# A minibinder against a Rhizobacter Hcp1 family effector

The surface covered by this binder consisted of a short helix, with loops on one side and a patch of strands on the other. It belonged to an Hcp1 family type VI secretion system effector from an unclassified Rhizobacter.

Target sequence: MPPSIPSPVAAPGEGAVDVFLAIQSKRSGKIRGEATSVDHKDEIQITSWDWGVTASSALGSTQATARRSYRNLAISKRVDSSTTALLSVLASNDEIKEAKLCMRKAGEGQRDFFKITLYNARVTSVDMACDSTGMLTERATLSFNRVQVEYEIQQASGQRGSGFNFNDEILPV

Starting minibinder, 67 residues: SEKKRLRREVDARLTGEERRDLRRFVRMLRRGAKGDQDAIAAEFRRLIRKYGLERVLRVTLEYIRAQ

Predicted structure:
């Protein structure tokens, strides 16, 4: 009876993503950014991020396990109202109880399809630069004791598809 | 200590007024209690107008490293 709903077709500029970061710190509380999206109001808008984990095995080891090395989460953003809050978290070594980075397709009402959540995190660096266009940019890094990664496969109908969940805890050495 | 040495090196590069202003700002950052975000942001803007962004940020980060 009803026709199938086709997948959205991207126009120029569509297919871009919005990235938001929500930070709950122990001492400072929630950190306010300048995002205006209803579902991410007052969160920090992120222009890019990078993260990774590598594994290696000791040469000649009889152990079957590989060591994992988790990189700090690195974020890039425009200087905004959250900048001094991040500097304060750095200066006081405040604990971030939770930092959640969410990716969604650009546009109000779109669903988040990818999340990285850091627990027991700390701001480990804040750097700023002026880019070639004169734009003031900021880069921060966060360490963490536990990380969760979630991904949702987007279905043509807009319904939630299959998901992936990864969770790991970094033990003290 | 190495931290005291680093702090003295930062102090030596500043005028007395700059040192007072920026050390006070770092104390604000270290306190960083719930509800302080607006006050800290306002002081940062004041200092940027007074000394410029690059200088305020560089010296602030140097003081943070020296603590």
């Amino acid at each position: 009876m009803p026709p199938s709903i086709p997948s959205p077709v991207a126009a120029p500029g569509e297919g871009a993503v919005d990235v938001f970061l929500a930070i709950q710190s122990k001492r400072s509380g929630k950190i306010r950014g300048e995002a205006t999206s209803v579902d991410h109001k007052d969160e920090i808008q992120i222009t890019s991020w990078d993260w990774g984990v590598t594994a290696s095995s000791a040469l000649g080891s009889t152990q079957a396990t590989a060591r994992r090395s988790y990189r700090n989460l690195a974020i890039s953003k425009r200087v905004d109202s959250s900048t001094t809050a991040l500097l304060s978290v750095l200066a006081s070594n405040d604990e971030i109880k939770e930092a959640k980075l969410c990716m969604r397709k650009a546009g109000e009402g779109q669903r988040d399809f990818f999340k990285i959540t850091l627990y027991n995190a700390r701001v480990t660096s804040v750097d700023m630069a002026c880019d070639s266009t004169g734009m003031l940019t900021e880069r921060a890094t966060l360490s963490f004791n536990r990380v969760q990664v979630e991904y949702e496969i987007q279905q043509a109908s807009g319904q939630r598809g299959s998901g992936f969940n990864f969770n790991d805890e970094i033990l003290p050495v | 200590s190495e931290k005291k040495r680093l702090r003295r090196e930062v102090d030596a590069r500043l005028t007395g007024e700059e040192r007072r202003d920026l050390r006070r700002f770092v104390r604000m950052l270290r306190r960083g209690a719930k509800g302080d975000q607006d006050a800290i942001a306002a002081e940062f803007r004041r200092l940027i107008r007074k000394y410029g962004l690059e200088r305020v940020l560089r010296v602030t980060l140097e003081y943070i490293r020296a603590q």

The binder's second and third helices lay against the target helix, which ran roughly from S82 to S92. The loop joining them faced target R27 and S28, and the fourth helix reached the strands at target M128 and L136. All structures and binding effects described here were computed, and none was measured in a laboratory. Each candidate carried a single change to the parent, meaning the best design at that point.

## The strand patch

The takeaway for L57F was that predicted binding improved greatly. The leucine, on the binder's fourth helix, had rested against target M128. Phenylalanine kept that contact and also reached target T83 and V126, although binder G32 lost its backbone hydrogen bond to target S28. The broad ring probably filled the space between the target's helix and strands more completely, burying more nonpolar surface. This candidate became the parent.

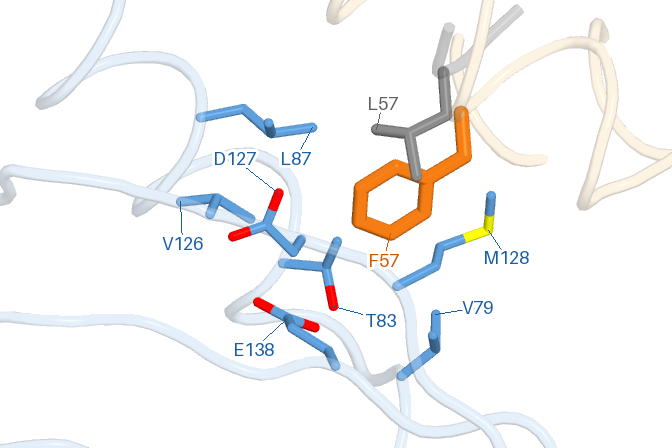
L57F, with the old side chain in gray, the new one in orange, and target residues including T83, V126 and M128 in blue. Dashes in these pictures mark polar contacts in a single prediction; only those that persist from model to model count as bonds in the text.

## The third helix against the target helix

With Q37Y, the binder was predicted to bind less avidly. The glutamine, on the third helix, had hydrogen-bonded to the backbone of target R32 and S81 while lying against R32 and A85. Tyrosine made neither bond and settled against target S28 and A85, and the backbone hydrogen bond between binder K34 and target R27 disappeared. The bulky ring may have disturbed the neighboring loop, and the change was dropped.

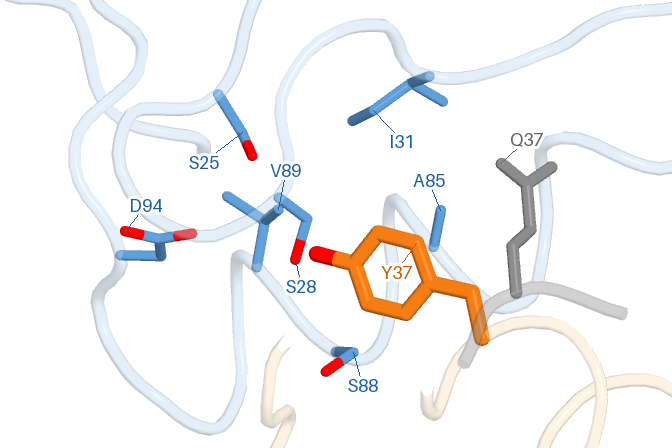
Q37Y among target residues including S28, I31, A85 and S88.

The Q37I variant was expected to lose a great deal of affinity. Isoleucine gave up the glutamine's contacts and only grazed target S28. Binder K34 again lost its bond to target R27, and binder D38 lost its salt bridge to target R32. A short side chain branched near the backbone seemed unable to span this gap, so the parent kept Q37.

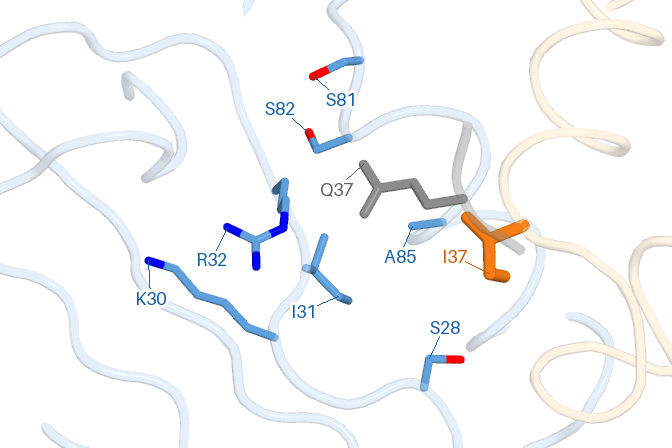
Q37I with nearby target residues, among them S28, R32, S81 and A85.

For F44L, the verdict was that modelled binding deteriorated sharply. The phenylalanine, further along the third helix, had covered target T83 and T84. With leucine, the binder could not be placed reliably on the target, leaving no new contacts to interpret. The ring may have been needed to seat the helix, and it was retained.

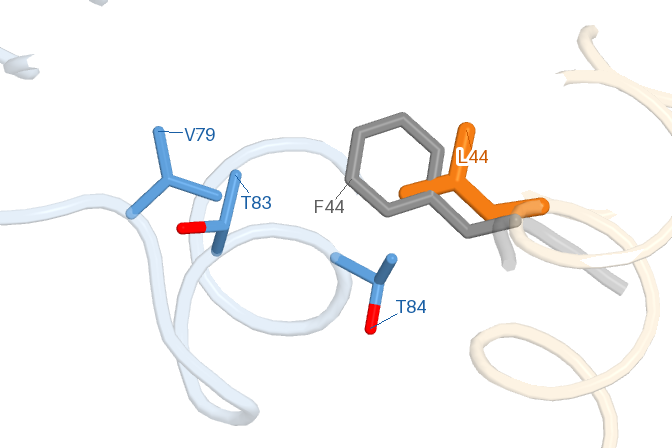
F44L beside target V79, T83 and T84.

## The binder's loop and the adjoining helical turns

With A33R, the binder was predicted to hold the target more avidly. The alanine, in the loop before the third helix, had only brushed target R27 and S28. Arginine placed its positive charge near that of target R27, which would ordinarily be unfavorable, so the contacts did not explain the gain. The change was carried forward alongside L57F.

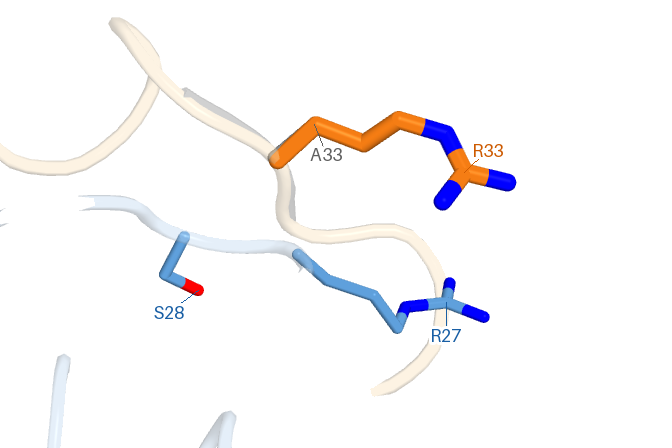
A33R next to target R27 and S28.

The A41P variant suffered a large loss of predicted affinity. Alanine and proline alike made only glancing contact with target T84, but contacts shifted elsewhere. Binder R30 and K34 lost their backbone bonds to target R27, while new contacts included bonds from binder R31 to target R27 and from binder Q37 to target S28. Proline lacks the amide hydrogen that a helix relies on, and it probably distorted the third helix and the loop before it. The parent stood.

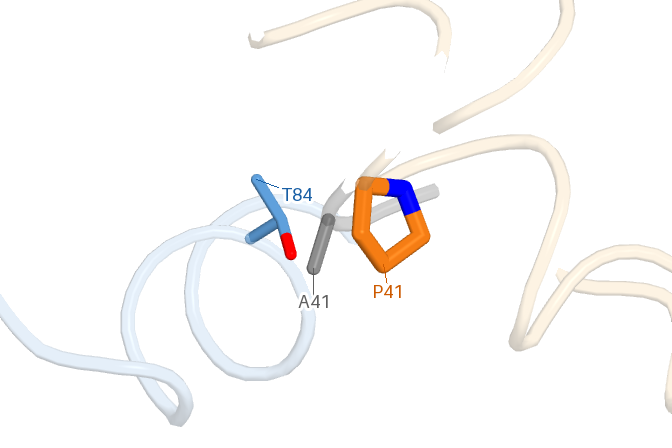
A41P opposite target T84.

The takeaway for D38F was that computed binding deteriorated. The aspartate, on the third helix, had formed a salt bridge with target R32, whereas phenylalanine found no lasting contact. Giving up a charge pair for nothing in return was the likely cost, and D38 stayed.

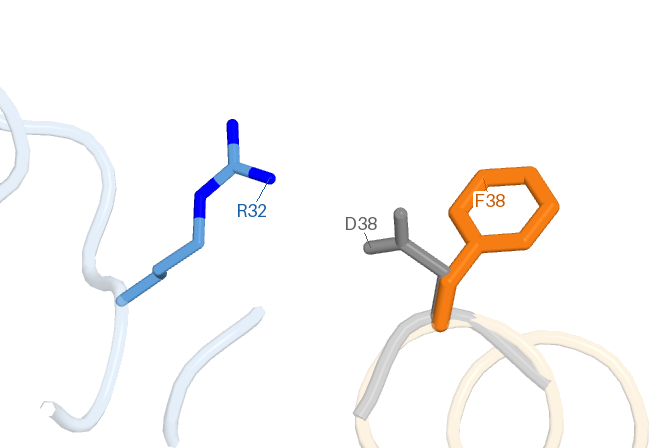
D38F with target R32.

With Q37M, the binder was expected to bind about as before. Methionine lost the glutamine's hydrogen bonds to target R32 and S81 and lay against target S28 and A85. Binder K34, F57 and L61 gained contacts with target S28, V79 and D127, respectively. Unlike tyrosine and isoleucine, methionine preserved the bond from binder K34 to target R27, suggesting that a flexible, unbranched shape mattered more here than the glutamine's own hydrogen bonds. The change was not adopted.

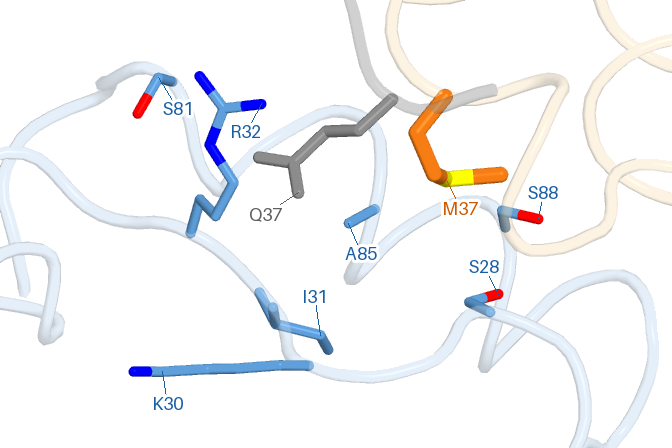
Q37M amid target residues including S28, R32, S81 and A85.

The R33L variant was predicted to lose affinity. Where arginine had simply sat near target R27, leucine nestled against target S28, I31, A85 and S88 and made a backbone hydrogen bond to S88. Binder K34 gained a backbone bond to target S28, but both it and binder R30 lost theirs to target R27. Burying the leucine apparently pulled the loop out of a better arrangement, and the parent kept R33.

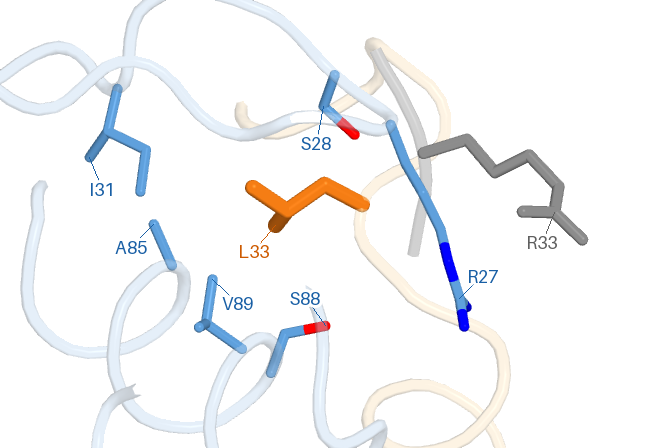
R33L with target residues including R27, S28, I31, A85 and S88.

## Along the fourth helix

For L61A, the result was weaker predicted binding. The leucine had leaned on target V126, while alanine kept no consistent contact. Binder F44 and F57 also came away from target T83, and binder I64 from target L90. The leucine therefore seemed to support the surrounding hydrophobic face, and it was kept.

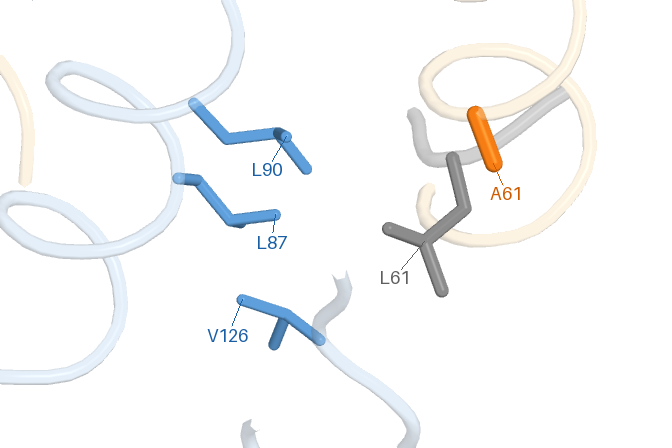
L61A facing target L87, L90 and V126.

With L53F, the binder was modelled as binding much like the parent. Leucine had touched target L136, and phenylalanine extended this to target V79 and M128. Meanwhile, binder F57 exchanged target T83 for D127. The larger ring may have redistributed the packing without improving it, and the parent was unchanged.

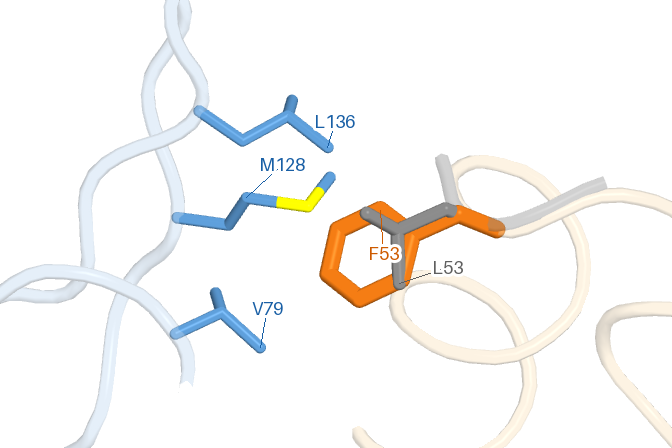
L53F against target V79, M128 and L136.

The I64S variant was expected to lose affinity heavily. The isoleucine, late in the fourth helix, had covered target L90 and A91, but serine reached only A91. Binder F57 again traded target T83 for D127, a shift that had been tolerated with L53F. The likelier cause was thus a small polar group left against a nonpolar patch, and I64 remained.

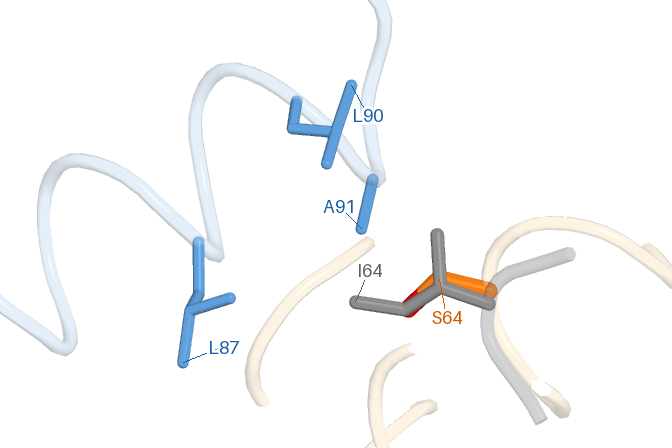
I64S near target L87, L90 and A91.

## Basic side chains at the rim

The takeaway for R33K was that predicted binding held steady. Lysine only skimmed target R27 and S28, without the arginine's close approach of like charges. Since alanine and leucine had both fared worse than arginine, this loop position appeared to suit a long, positively charged side chain, though no contact showed why. Arginine stayed in the parent.

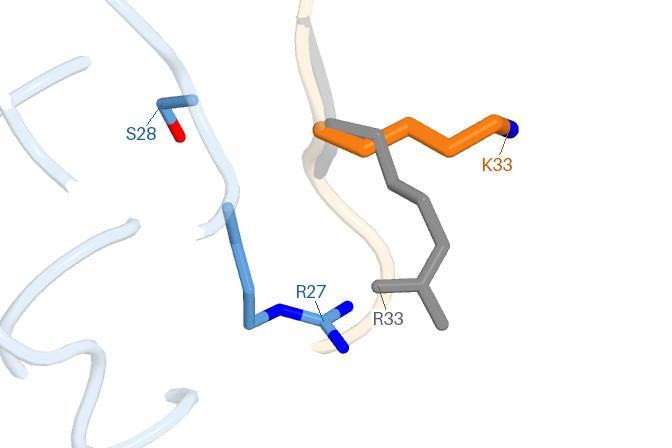
R33K alongside target R27 and S28.

With R58L, the binder was computed to bind less avidly. Both side chains made only marginal contact with target M128 from the fourth helix. Elsewhere, binder F57 gained target V79, and binder Q37 lost its bond to the backbone of target S81. Q37M had shed that bond without penalty, so the contacts offered no clear explanation. The change was set aside.

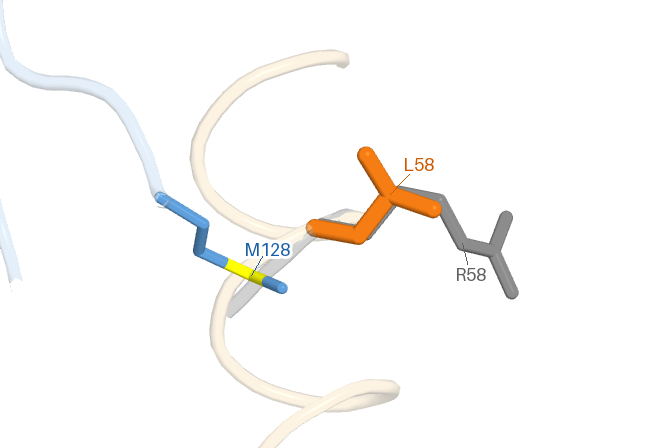
R58L beside target M128.

The K34S variant was expected to keep the parent's affinity. Serine made the same backbone-to-backbone hydrogen bond with target R27 that lysine had made. Such a bond does not use the side chain, which probably accounted for the tolerance at this loop position. The parent retained K34.

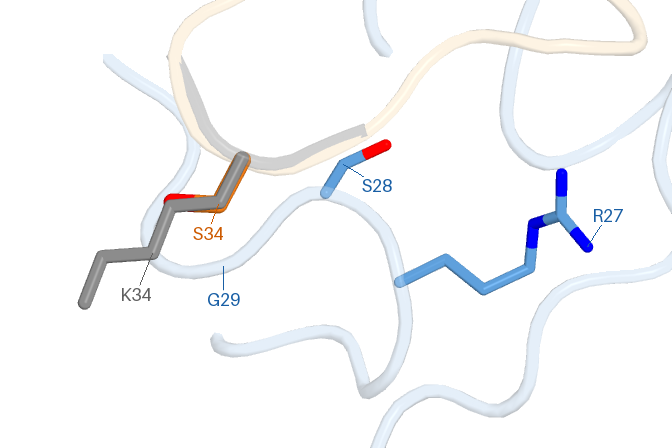
K34S with target R27, S28 and G29.

## Around target T84

For A41N, the finding was that modelled binding improved. Alanine had scarcely reached target T84 from the third helix. Asparagine fitted against target S81 and T84, hydrogen-bonding to the backbone of S81 and to T84. Binder L53 and F57 also gained target V79, and binder L61 moved from target V126 to M128. The short amide seemed well matched to the polar groups at the start of the target helix, and it joined L57F/A33R in the parent.

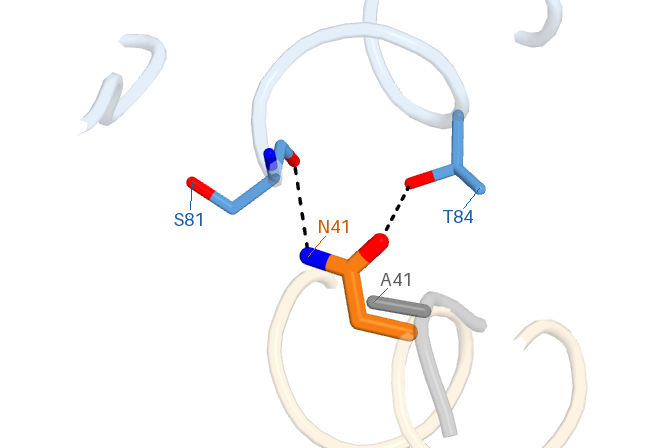
A41N facing target S81 and T84.

With I40V, the binder was predicted to bind essentially as before. Valine rested on target T84 just as isoleucine had, so the extra carbon at this third-helix position appeared dispensable. A backbone bond to target R27 passed from binder R30 to R31, and binder G32 gained one to target S28. The change was not carried forward.

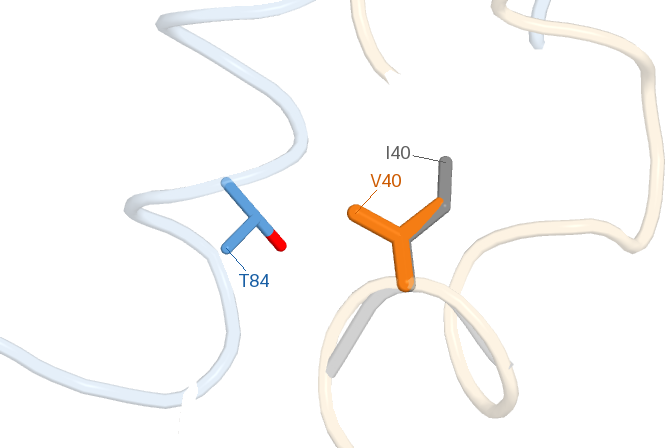
I40V against target T84.

## The strand edge and the second helix

The L53E variant kept roughly the parent's predicted affinity. Leucine now touched target V79 and L136, whereas glutamate held only L136, and binder L61 regained target V126. With both an aromatic ring and an acid tolerated, position 53 was probably exposed enough for a charged tip to remain in water. The parent kept its leucine.

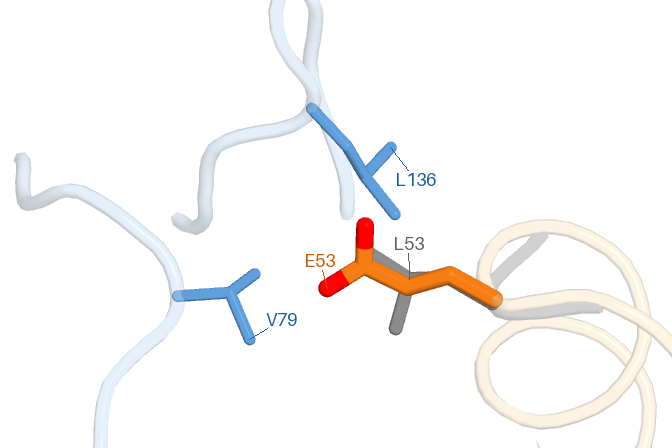
L53E near target V79 and L136.

The takeaway for L29F was that computed binding deteriorated severely. The leucine, on the second helix, had fitted against target T84, L87 and S88, with a backbone hydrogen bond to S88. Phenylalanine kept all of this except T84, but binder R30 and Q67 both lost their contacts with target A91. Binder K34, F44 and I64 gained packing, evidently too little to compensate. The ring was probably too large for the site and shifted the binder, so the change was discarded.

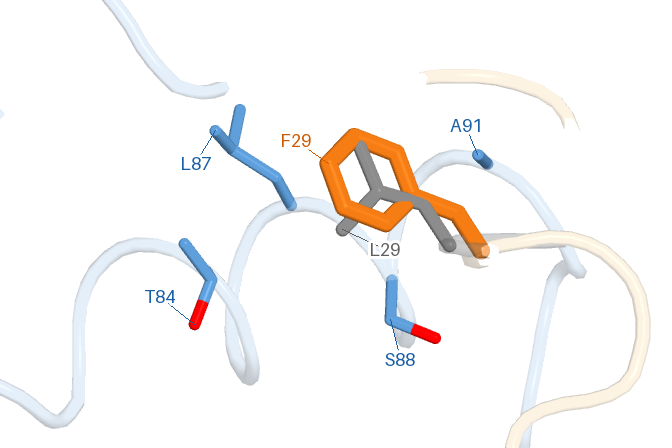
L29F among target T84, L87, S88 and A91.

## The whole interface

The best design was A33R/A41N/L57F, which had a confidently modelled interface and was predicted to bind far better than the starting minibinder.

Final sequence: SEKKRLRREVDARLTGEERRDLRRFVRMLRRGRKGDQDAINAEFRRLIRKYGLERVFRVTLEYIRAQ

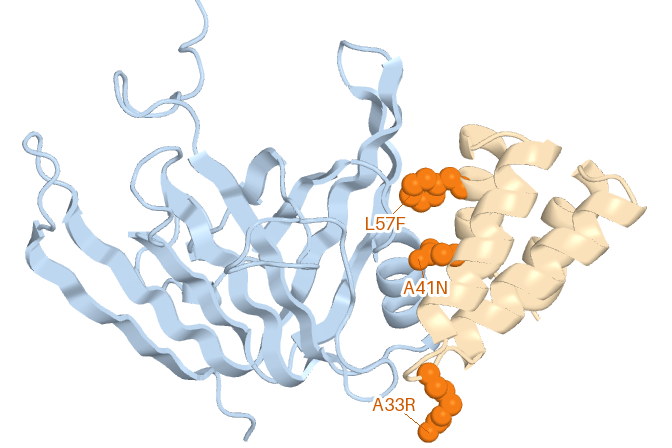
The final complex, with the target in pale blue, the binder in pale orange and the side chains of A33R/A41N/L57F as orange spheres.

The predictions favored a closely fitted hydrophobic face on the binder. Its aromatic F57 lay among target V79, T83, L87, V126, M128 and E138, with binder L61 alongside. Binder F44 covered target T83 and T84, I64 covered target L90 and A91, and L29 sat against the target helix. Smaller side chains at 44, 61 and 64 were disfavored, as was a ring at 29.

Beside that face, the predictions favored asparagine at binder position 41 for target S81 and T84, aspartate at 38 for target R32, and unbranched glutamine or methionine at 37. They also preferred arginine or lysine at binder position 33, and arginine over leucine at 58. Binder positions 34, 40 and 53 tolerated the changes tried. The changes to avoid near the binder's loop were proline at 41, tyrosine or isoleucine at 37, and leucine at 33, each of which broke the backbone bond between binder K34 and target R27 and lowered predicted affinity.